Researcher: The target is a bacterial CTP synthase, an enzyme that makes CTP from UTP using nitrogen from glutamine, and the binder is a nanobody.
Target sequence: MKKVALIAEYDPSFEPHVATERALRHSADGAGLEIKGDWISTEDLGPELYSEYQGLWIGPGSPYRNMRKTLEVIRYARENDVPLLGTCGGFQHVILEIARNMLGFKEAEHAEYDPYASDLFISELACSLAGREMALSLTQGSRAAALYGSTRTTERYYCNFGVNPAYVEELKKAPIRVSGSDAEGEIRVVEIPAHRFFIATLFVPQARSTRSCPHPLVDGFVKAVSAPLTRFS
Starting nanobody: DVQLVESGGGLVQPGGSLRLSCAASESDIGLYLMAWYRQGPGEQRELVAVIFVAGKTRYADSVKGRFTISRDNAKNMVYLLMSNLRPEDTAVYYCNRDDNDPWGQGTQVTVSS

Folding the sequences together gives this model.
Amino acid sequence: MKKVALIAEYDPSFEPHVATERALRHSADGAGLEIKGDWISTEDLGPELYSEYQGLWIGPGSPYRNMRKTLEVIRYARENDVPLLGTCGGFQHVILEIARNMLGFKEAEHAEYDPYASDLFISELACSLAGREMALSLTQGSRAAALYGSTRTTERYYCNFGVNPAYVEELKKAPIRVSGSDAEGEIRVVEIPAHRFFIATLFVPQARSTRSCPHPLVDGFVKAVSAPLTRFS
Amino acid sequence: DVQLVESGGGLVQPGGSLRLSCAASESDIGLYLMAWYRQGPGEQRELVAVIFVAGKTRYADSVKGRFTISRDNAKNMVYLLMSNLRPEDTAVYYCNRDDNDPWGQGTQVTVSS
Repeated sequence: MKKVALIAEYDPSFEPHVATERALRHSADGAGLEIKGDWISTEDLGPELYSEYQGLWIGPGSPYRNMRKTLEVIRYARENDVPLLGTCGGFQHVILEIARNMLGFKEAEHAEYDPYASDLFISELACSLAGREMALSLTQGSRAAALYGSTRTTERYYCNFGVNPAYVEELKKAPIRVSGSDAEGEIRVVEIPAHRFFIATLFVPQARSTRSCPHPLVDGFVKAVSAPLTRFS
Repeated sequence: DVQLVESGGGLVQPGGSLRLSCAASESDIGLYLMAWYRQGPGEQRELVAVIFVAGKTRYADSVKGRFTISRDNAKNMVYLLMSNLRPEDTAVYYCNRDDNDPWGQGTQVTVSS
């Protein structure tokens, strides 16, 4: 039985967290796979996680209680070919990890934690997306577009923070693929093409998942978690 | 900007071995995963081997057990040791960090009796 770490400060009254549990079940059941998801607080992250869990889902919600440990886990997944799905706050922290560890912005920061930091890679959105469904474009040939079977989709957001436009050109220097953007060109999906699965979205794909129609990003994540370690998918 | 120059290709008999090299200039390749790709005649380019920052490796099923990817970060070099070569391994071989990067000229490997 494969195990997925669901990383966030679990709150059963927070709809995106409940949707995370349901979406994992929808995709596992739809694929006939036995997968267990365990919520792990960011305060409880440690190296034992890497031998116990075959996939890492950096969940919705921010601020996290321990951003430093969360970034360390994201880095581990990136550097060790461990399947990772980052959603909402998870996307925001994937961006911070890349900024700090691949681009050299050691003080890259999230405005919710410190609005006065010098390098705010994650800042408040000009217009809140919380509670909205918005269209976006997916890059043709990307892993995300392949999973959706389309270069267009509509997704639900729950967040007030996103990529600071001032740093978009810097982020494009990292060897990551911006595979999803909104109509204004704002970054909504990033991925690492050679990785088994490393995709982060500002939106909350689990919110659209149902038993009869599991979300394709979650399907892709579940398949990567279950695949033999030596196969390209 | 990273420039990647492939070398070490050539003509070899079936069952033979070759070692491909990829020299990176002006970049710390230790920060990135590195990969080898190949493109055979009339075929699409395919991922052959990946080495991740922490040293984990992954291979295409068609080459597993015969090819070994490695790197020397101090020299900014990536290698592909190919053994027990088969005619179907004939291709132009490329190294890259990300399949979105501009492709170099590659190095030709030809396996024929």
What is the site like?

Modeller: It combines a polar stretch of the target, R78 to D81, with M102, P175 to R177, P193 to R196, and T230 to F232 near the C-terminus. The nanobody meets it with all three CDRs and some framework. Numbering is sequential along each chain, without an antibody scheme. Every structure and binding change here is a computed prediction, not an observation.

Researcher: What does the mutation V50→Y in the binder's CDR2 do?

Modeller: That variant is predicted to bind much worse. V50 rests against the target's F232, and with tyrosine no reliable complex emerges. The large ring probably cannot fit where the compact valine sits.

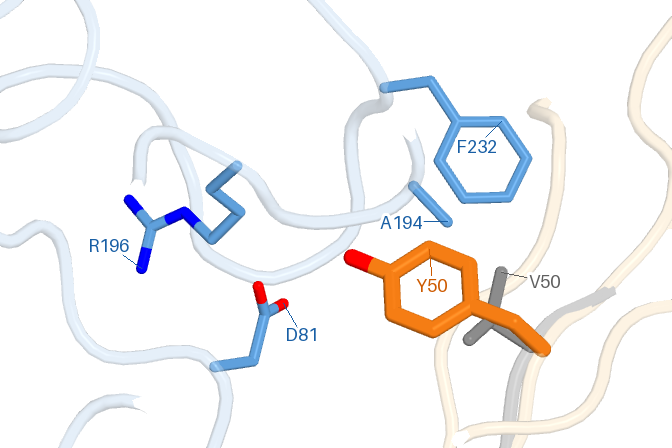
V50→Y overlaid on the earlier pose near the target's A194 and F232, with the old side chain gray, the new one orange and target residues blue. The close-ups each come from a single predicted structure, whose polar contacts are dashed; the discussion ignores those that don't recur across predictions.

Researcher: And F52→R, in the same loop?

Modeller: Again the variant is predicted to bind far worse. F52 lies against the target's D81 and H195. Arginine might seem a natural partner for the aspartate, but it yields no dependable pose, suggesting that the flat ring matters more than an opposite charge.

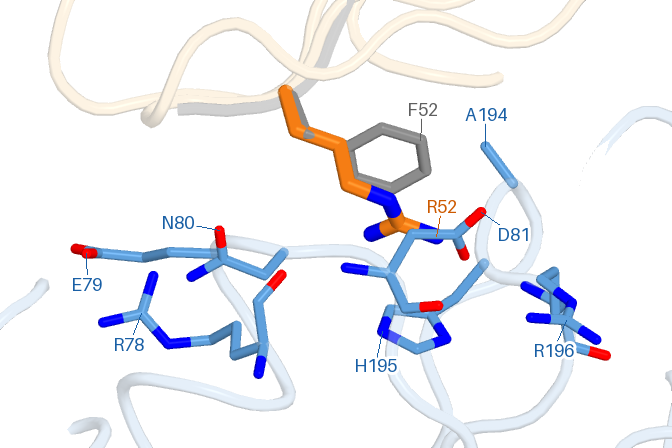
F52→R overlaid on the earlier pose, near the target's D81 and H195.

Researcher: What about F52→L?

Modeller: With leucine, too, the binder is predicted to bind much worse, and its placement is uncertain. Leucine is hydrophobic but lacks a broad aromatic face, so hydrophobicity alone seems insufficient beside the target's D81 and H195.

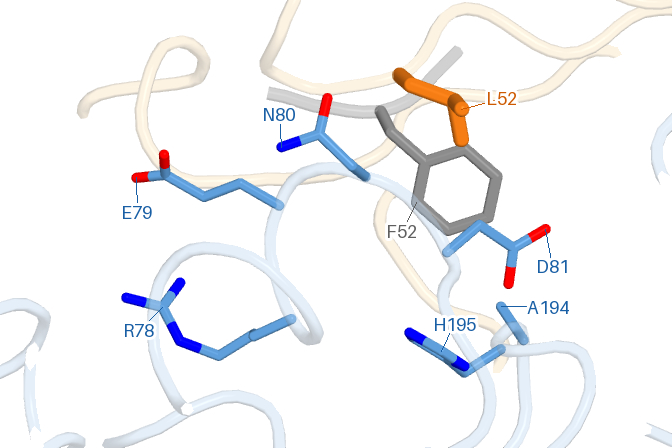
F52→L with the target's D81 and H195.

Researcher: How does A54→S in CDR2 fare?

Modeller: It is predicted to bind better. A54 makes a backbone-to-backbone hydrogen bond with the target's E79. Serine keeps it, adds hydrogen bonds to E79's backbone and to N80, and nestles against N80. A small hydroxyl plausibly suits this polar edge. The binder's N100 also gains contact with the target's I176. This becomes the best design so far.

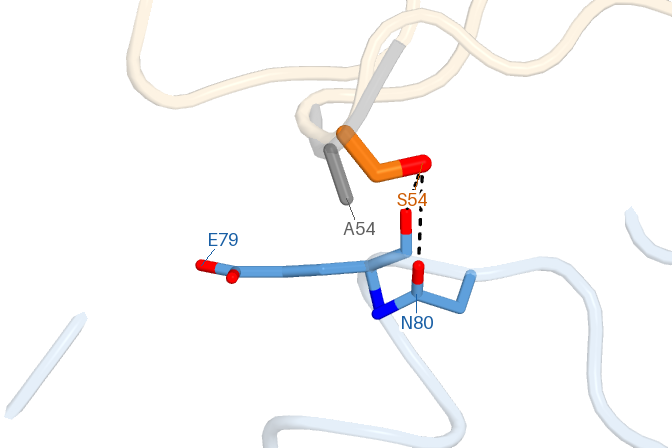
A54→S beside the target's E79 and N80.

Researcher: With S54 in place, what does its neighbour V53→P do?

Modeller: The variant is predicted to bind better, so proline is carried forward too. Both residues lean on the target's E79, and the local contacts don't explain the gain. Proline may steady CDR2 by restricting its backbone. Elsewhere, the binder's L47 and A60 pick up contact with the target's F232. Meanwhile S54 loses its packing against N80, D98 its contact with A194, and N100 a hydrogen bond to P175's backbone.

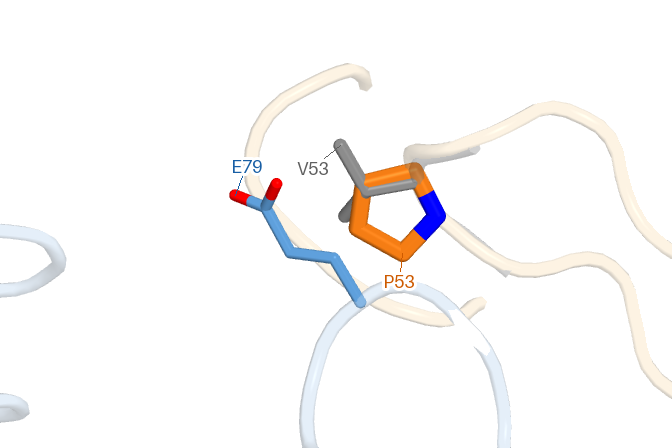
V53→P next to the target's E79.

Researcher: What happens with N100→D in CDR3?

Modeller: It is predicted to bind far worse than the best design so far. N100 hydrogen-bonds to the backbone of the target's I176, and the aspartate variant has no trustworthy pose. Aspartate is similar in shape but charged, and its side chain cannot donate a hydrogen bond, which may be what this backbone needs.

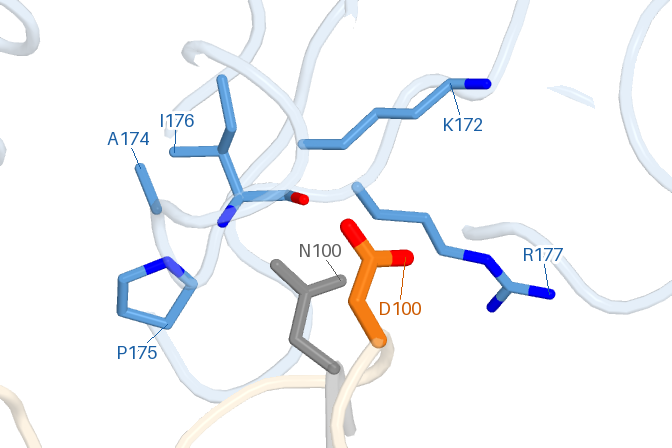
N100→D overlaid on the earlier pose, near the target's P175, I176 and R177.

Researcher: And P53→R?

Modeller: Arginine there is predicted to bind much worse. P53 touches the target's E79, but offering that glutamate a positive partner gives no convincing complex. Since valine and proline both fit, the position seems to favor a compact side chain.

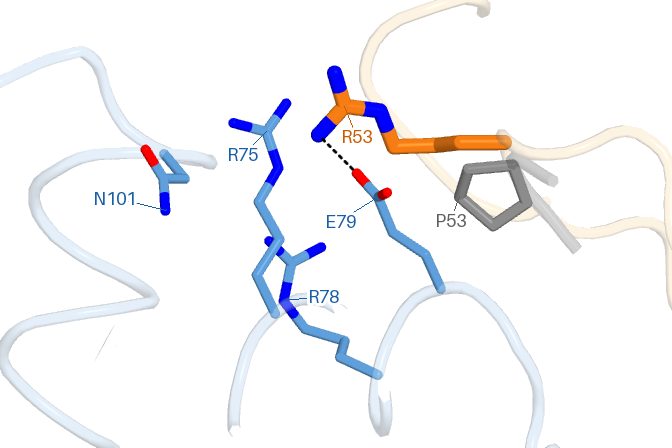
P53→R with the target's R75, R78 and E79.

Researcher: What does R58→E in CDR2 do?

Modeller: The charge reversal is predicted to bind far worse. R58 forms a salt bridge with the target's D81, hydrogen-bonds to A194's backbone and lies against R196 and F232. With glutamate the pose shifts, and the residue instead hydrogen-bonds to T230 and R231's backbone while touching T230 and F232. The binder's S54 gains packing on E79, but Y32 loses M102, and L33 and L47 both lose A194. Replacing attraction to D81 with repulsion probably contributes to the move.

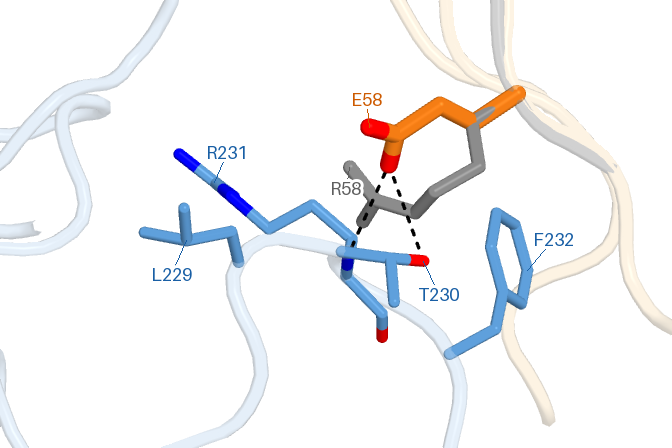
R58→E near the target's T230, R231 and F232, with the old binder overlaid on the new pose.

Researcher: And R58→V?

Modeller: This variant is also predicted to bind much worse, with no reliable placement. Valine is short and uncharged, so it can supply neither the salt bridge to the target's D81 nor the side-chain hydrogen bond to A194. Together, the two mutations suggest that arginine's reach and positive charge hold the binder in register.

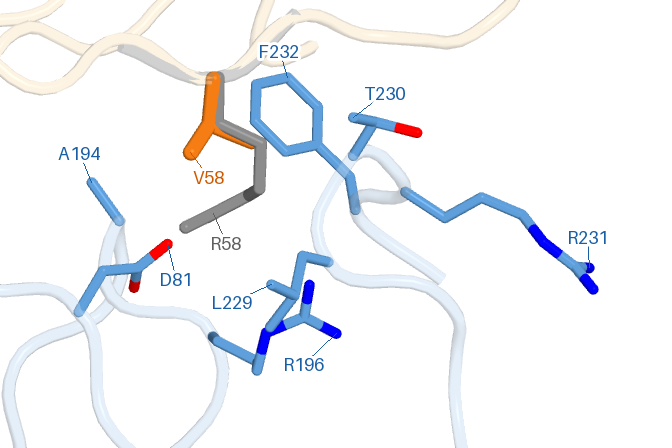
R58→V overlaid on the earlier pose, near the target's D81, A194 and R196.

Researcher: How about L31→W in CDR1?

Modeller: It is predicted to bind far worse. L31 only grazes the target's R78 and M102, yet the tryptophan variant finds no dependable pose. Such light contacts don't explain the loss, though the bulky ring might crowd the target or disturb CDR1.

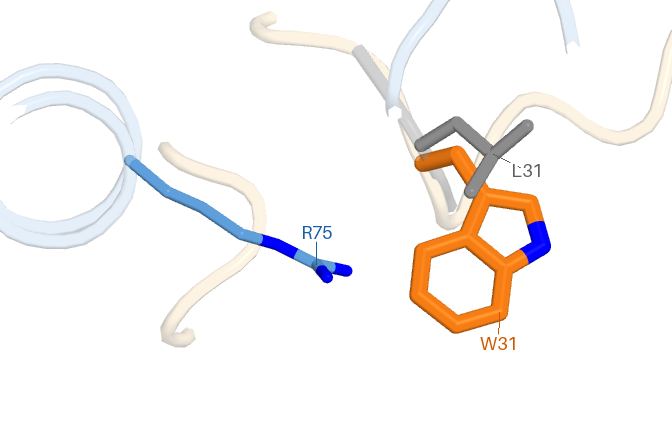
L31→W overlaid on the earlier pose, near the target's R75.

Researcher: What does S54→Q do?

Modeller: Glutamine is predicted to bind worse, though less drastically. It retains the backbone-to-backbone bond with the target's E79, but trades serine's other hydrogen bonds, to E79's backbone and N80, for one to E79's side chain and packing against both residues. The binder's D98 gains contact with A194, and N100's hydrogen bond moves from I176's backbone to P175's. The shorter serine seems to place its polar group more usefully.

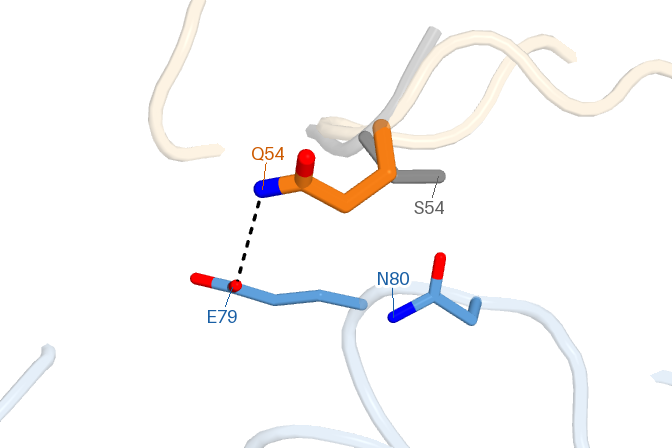
S54→Q beside the target's E79 and N80.

Researcher: And S54→F?

Modeller: That one is predicted to bind much worse, and no credible complex forms in the model. Phenylalanine cannot replace serine's side-chain hydrogen bonds at the target's E79 and N80. Alanine lacks them too and still docks, so bulk is probably the larger problem.

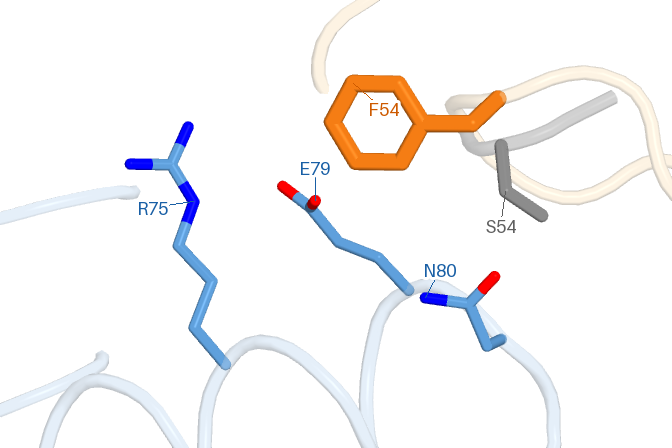
S54→F overlaid on the earlier pose, near the target's R75, E79 and N80.

Researcher: What about L33→P in CDR1?

Modeller: The binder is predicted to bind far worse with proline here. L33 sits against the target's A194, and the variant's position is uncertain. Proline shortens the hydrophobic side chain and removes a backbone NH, so it may spoil both the contact and the local fold.

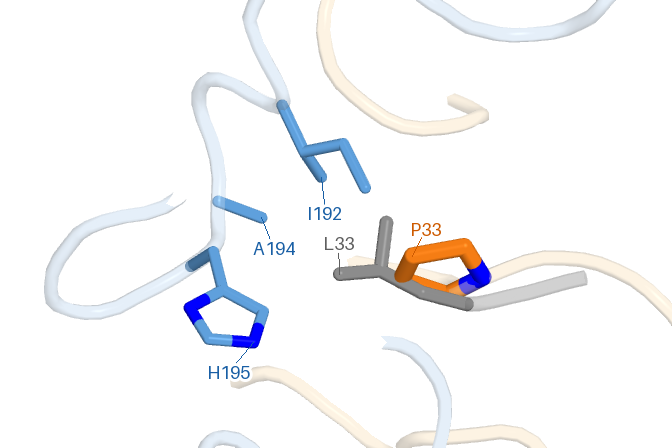
L33→P with the target's I192, A194 and H195.

Researcher: How does F52→Y fare?

Modeller: It is predicted to bind much worse. In the best design so far, F52 touches the target's E79, D81 and H195. Tyrosine adds only a hydroxyl, yet gives no reliable pose. Taken with arginine and leucine, this suggests a snug space that suits a plain phenyl ring.

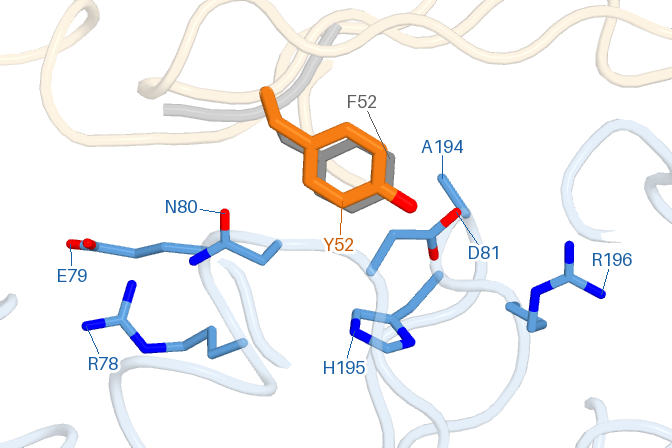
F52→Y overlaid on the earlier pose, near the target's E79, D81 and H195.

Researcher: And D98→S in CDR3?

Modeller: This variant is predicted to bind better, and the mutation is kept. Aspartate and serine both rest on the target's P175, so the contacts leave the gain unexplained. A small neutral residue may be easier to bury against proline than a carboxylate, which is costly to strip of water.

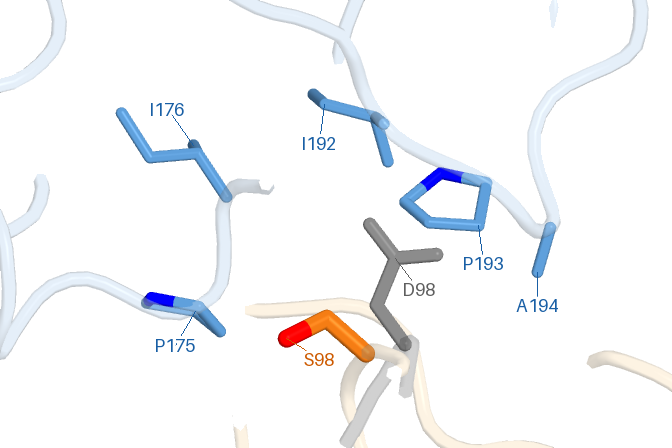
D98→S near the target's P175, P193 and A194.

Researcher: Which design is best overall?

Modeller: The one combining V53→P, A54→S and D98→S. It is predicted to bind far better than the starting nanobody, with a confidently modelled interface.
Final nanobody: DVQLVESGGGLVQPGGSLRLSCAASESDIGLYLMAWYRQGPGEQRELVAVIFPSGKTRYADSVKGRFTISRDNAKNMVYLLMSNLRPEDTAVYYCNRSDNDPWGQGTQVTVSS

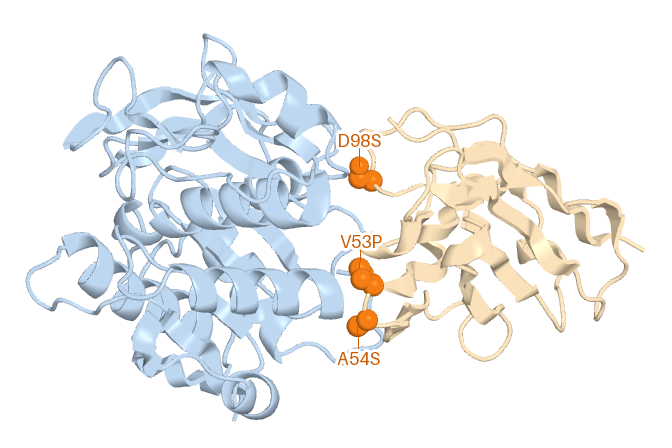
The final complex, with the target pale blue, the binder pale orange and the side chains changed from the start as orange spheres.

Researcher: So what does this target want from a binder?

Modeller: The predictions favor a closely fitted CDR2: phenylalanine at 52 against the target's E79, D81 and H195, a compact proline at 53, a small hydrogen-bonding serine at 54 for E79 and N80, and arginine at 58 to pair with D81. Around it, they favor keeping the binder's V50 on F232 and L33 on A194. In CDR3 they favor a small neutral residue at 98 against P175 and asparagine at 100 for I176's backbone. The binder's D99 also forms a salt bridge with R177 in the final model, though no variant tests it.

The predictions argue against bulky replacements at 31, 50, 53 and 54, proline at 33, aspartate at 100, and giving up R58 or F52, even for a close relative like tyrosine at 52. An acidic target residue nearby is not reason enough to add arginine. Here the predicted gains come from small side chains that preserve the existing fit.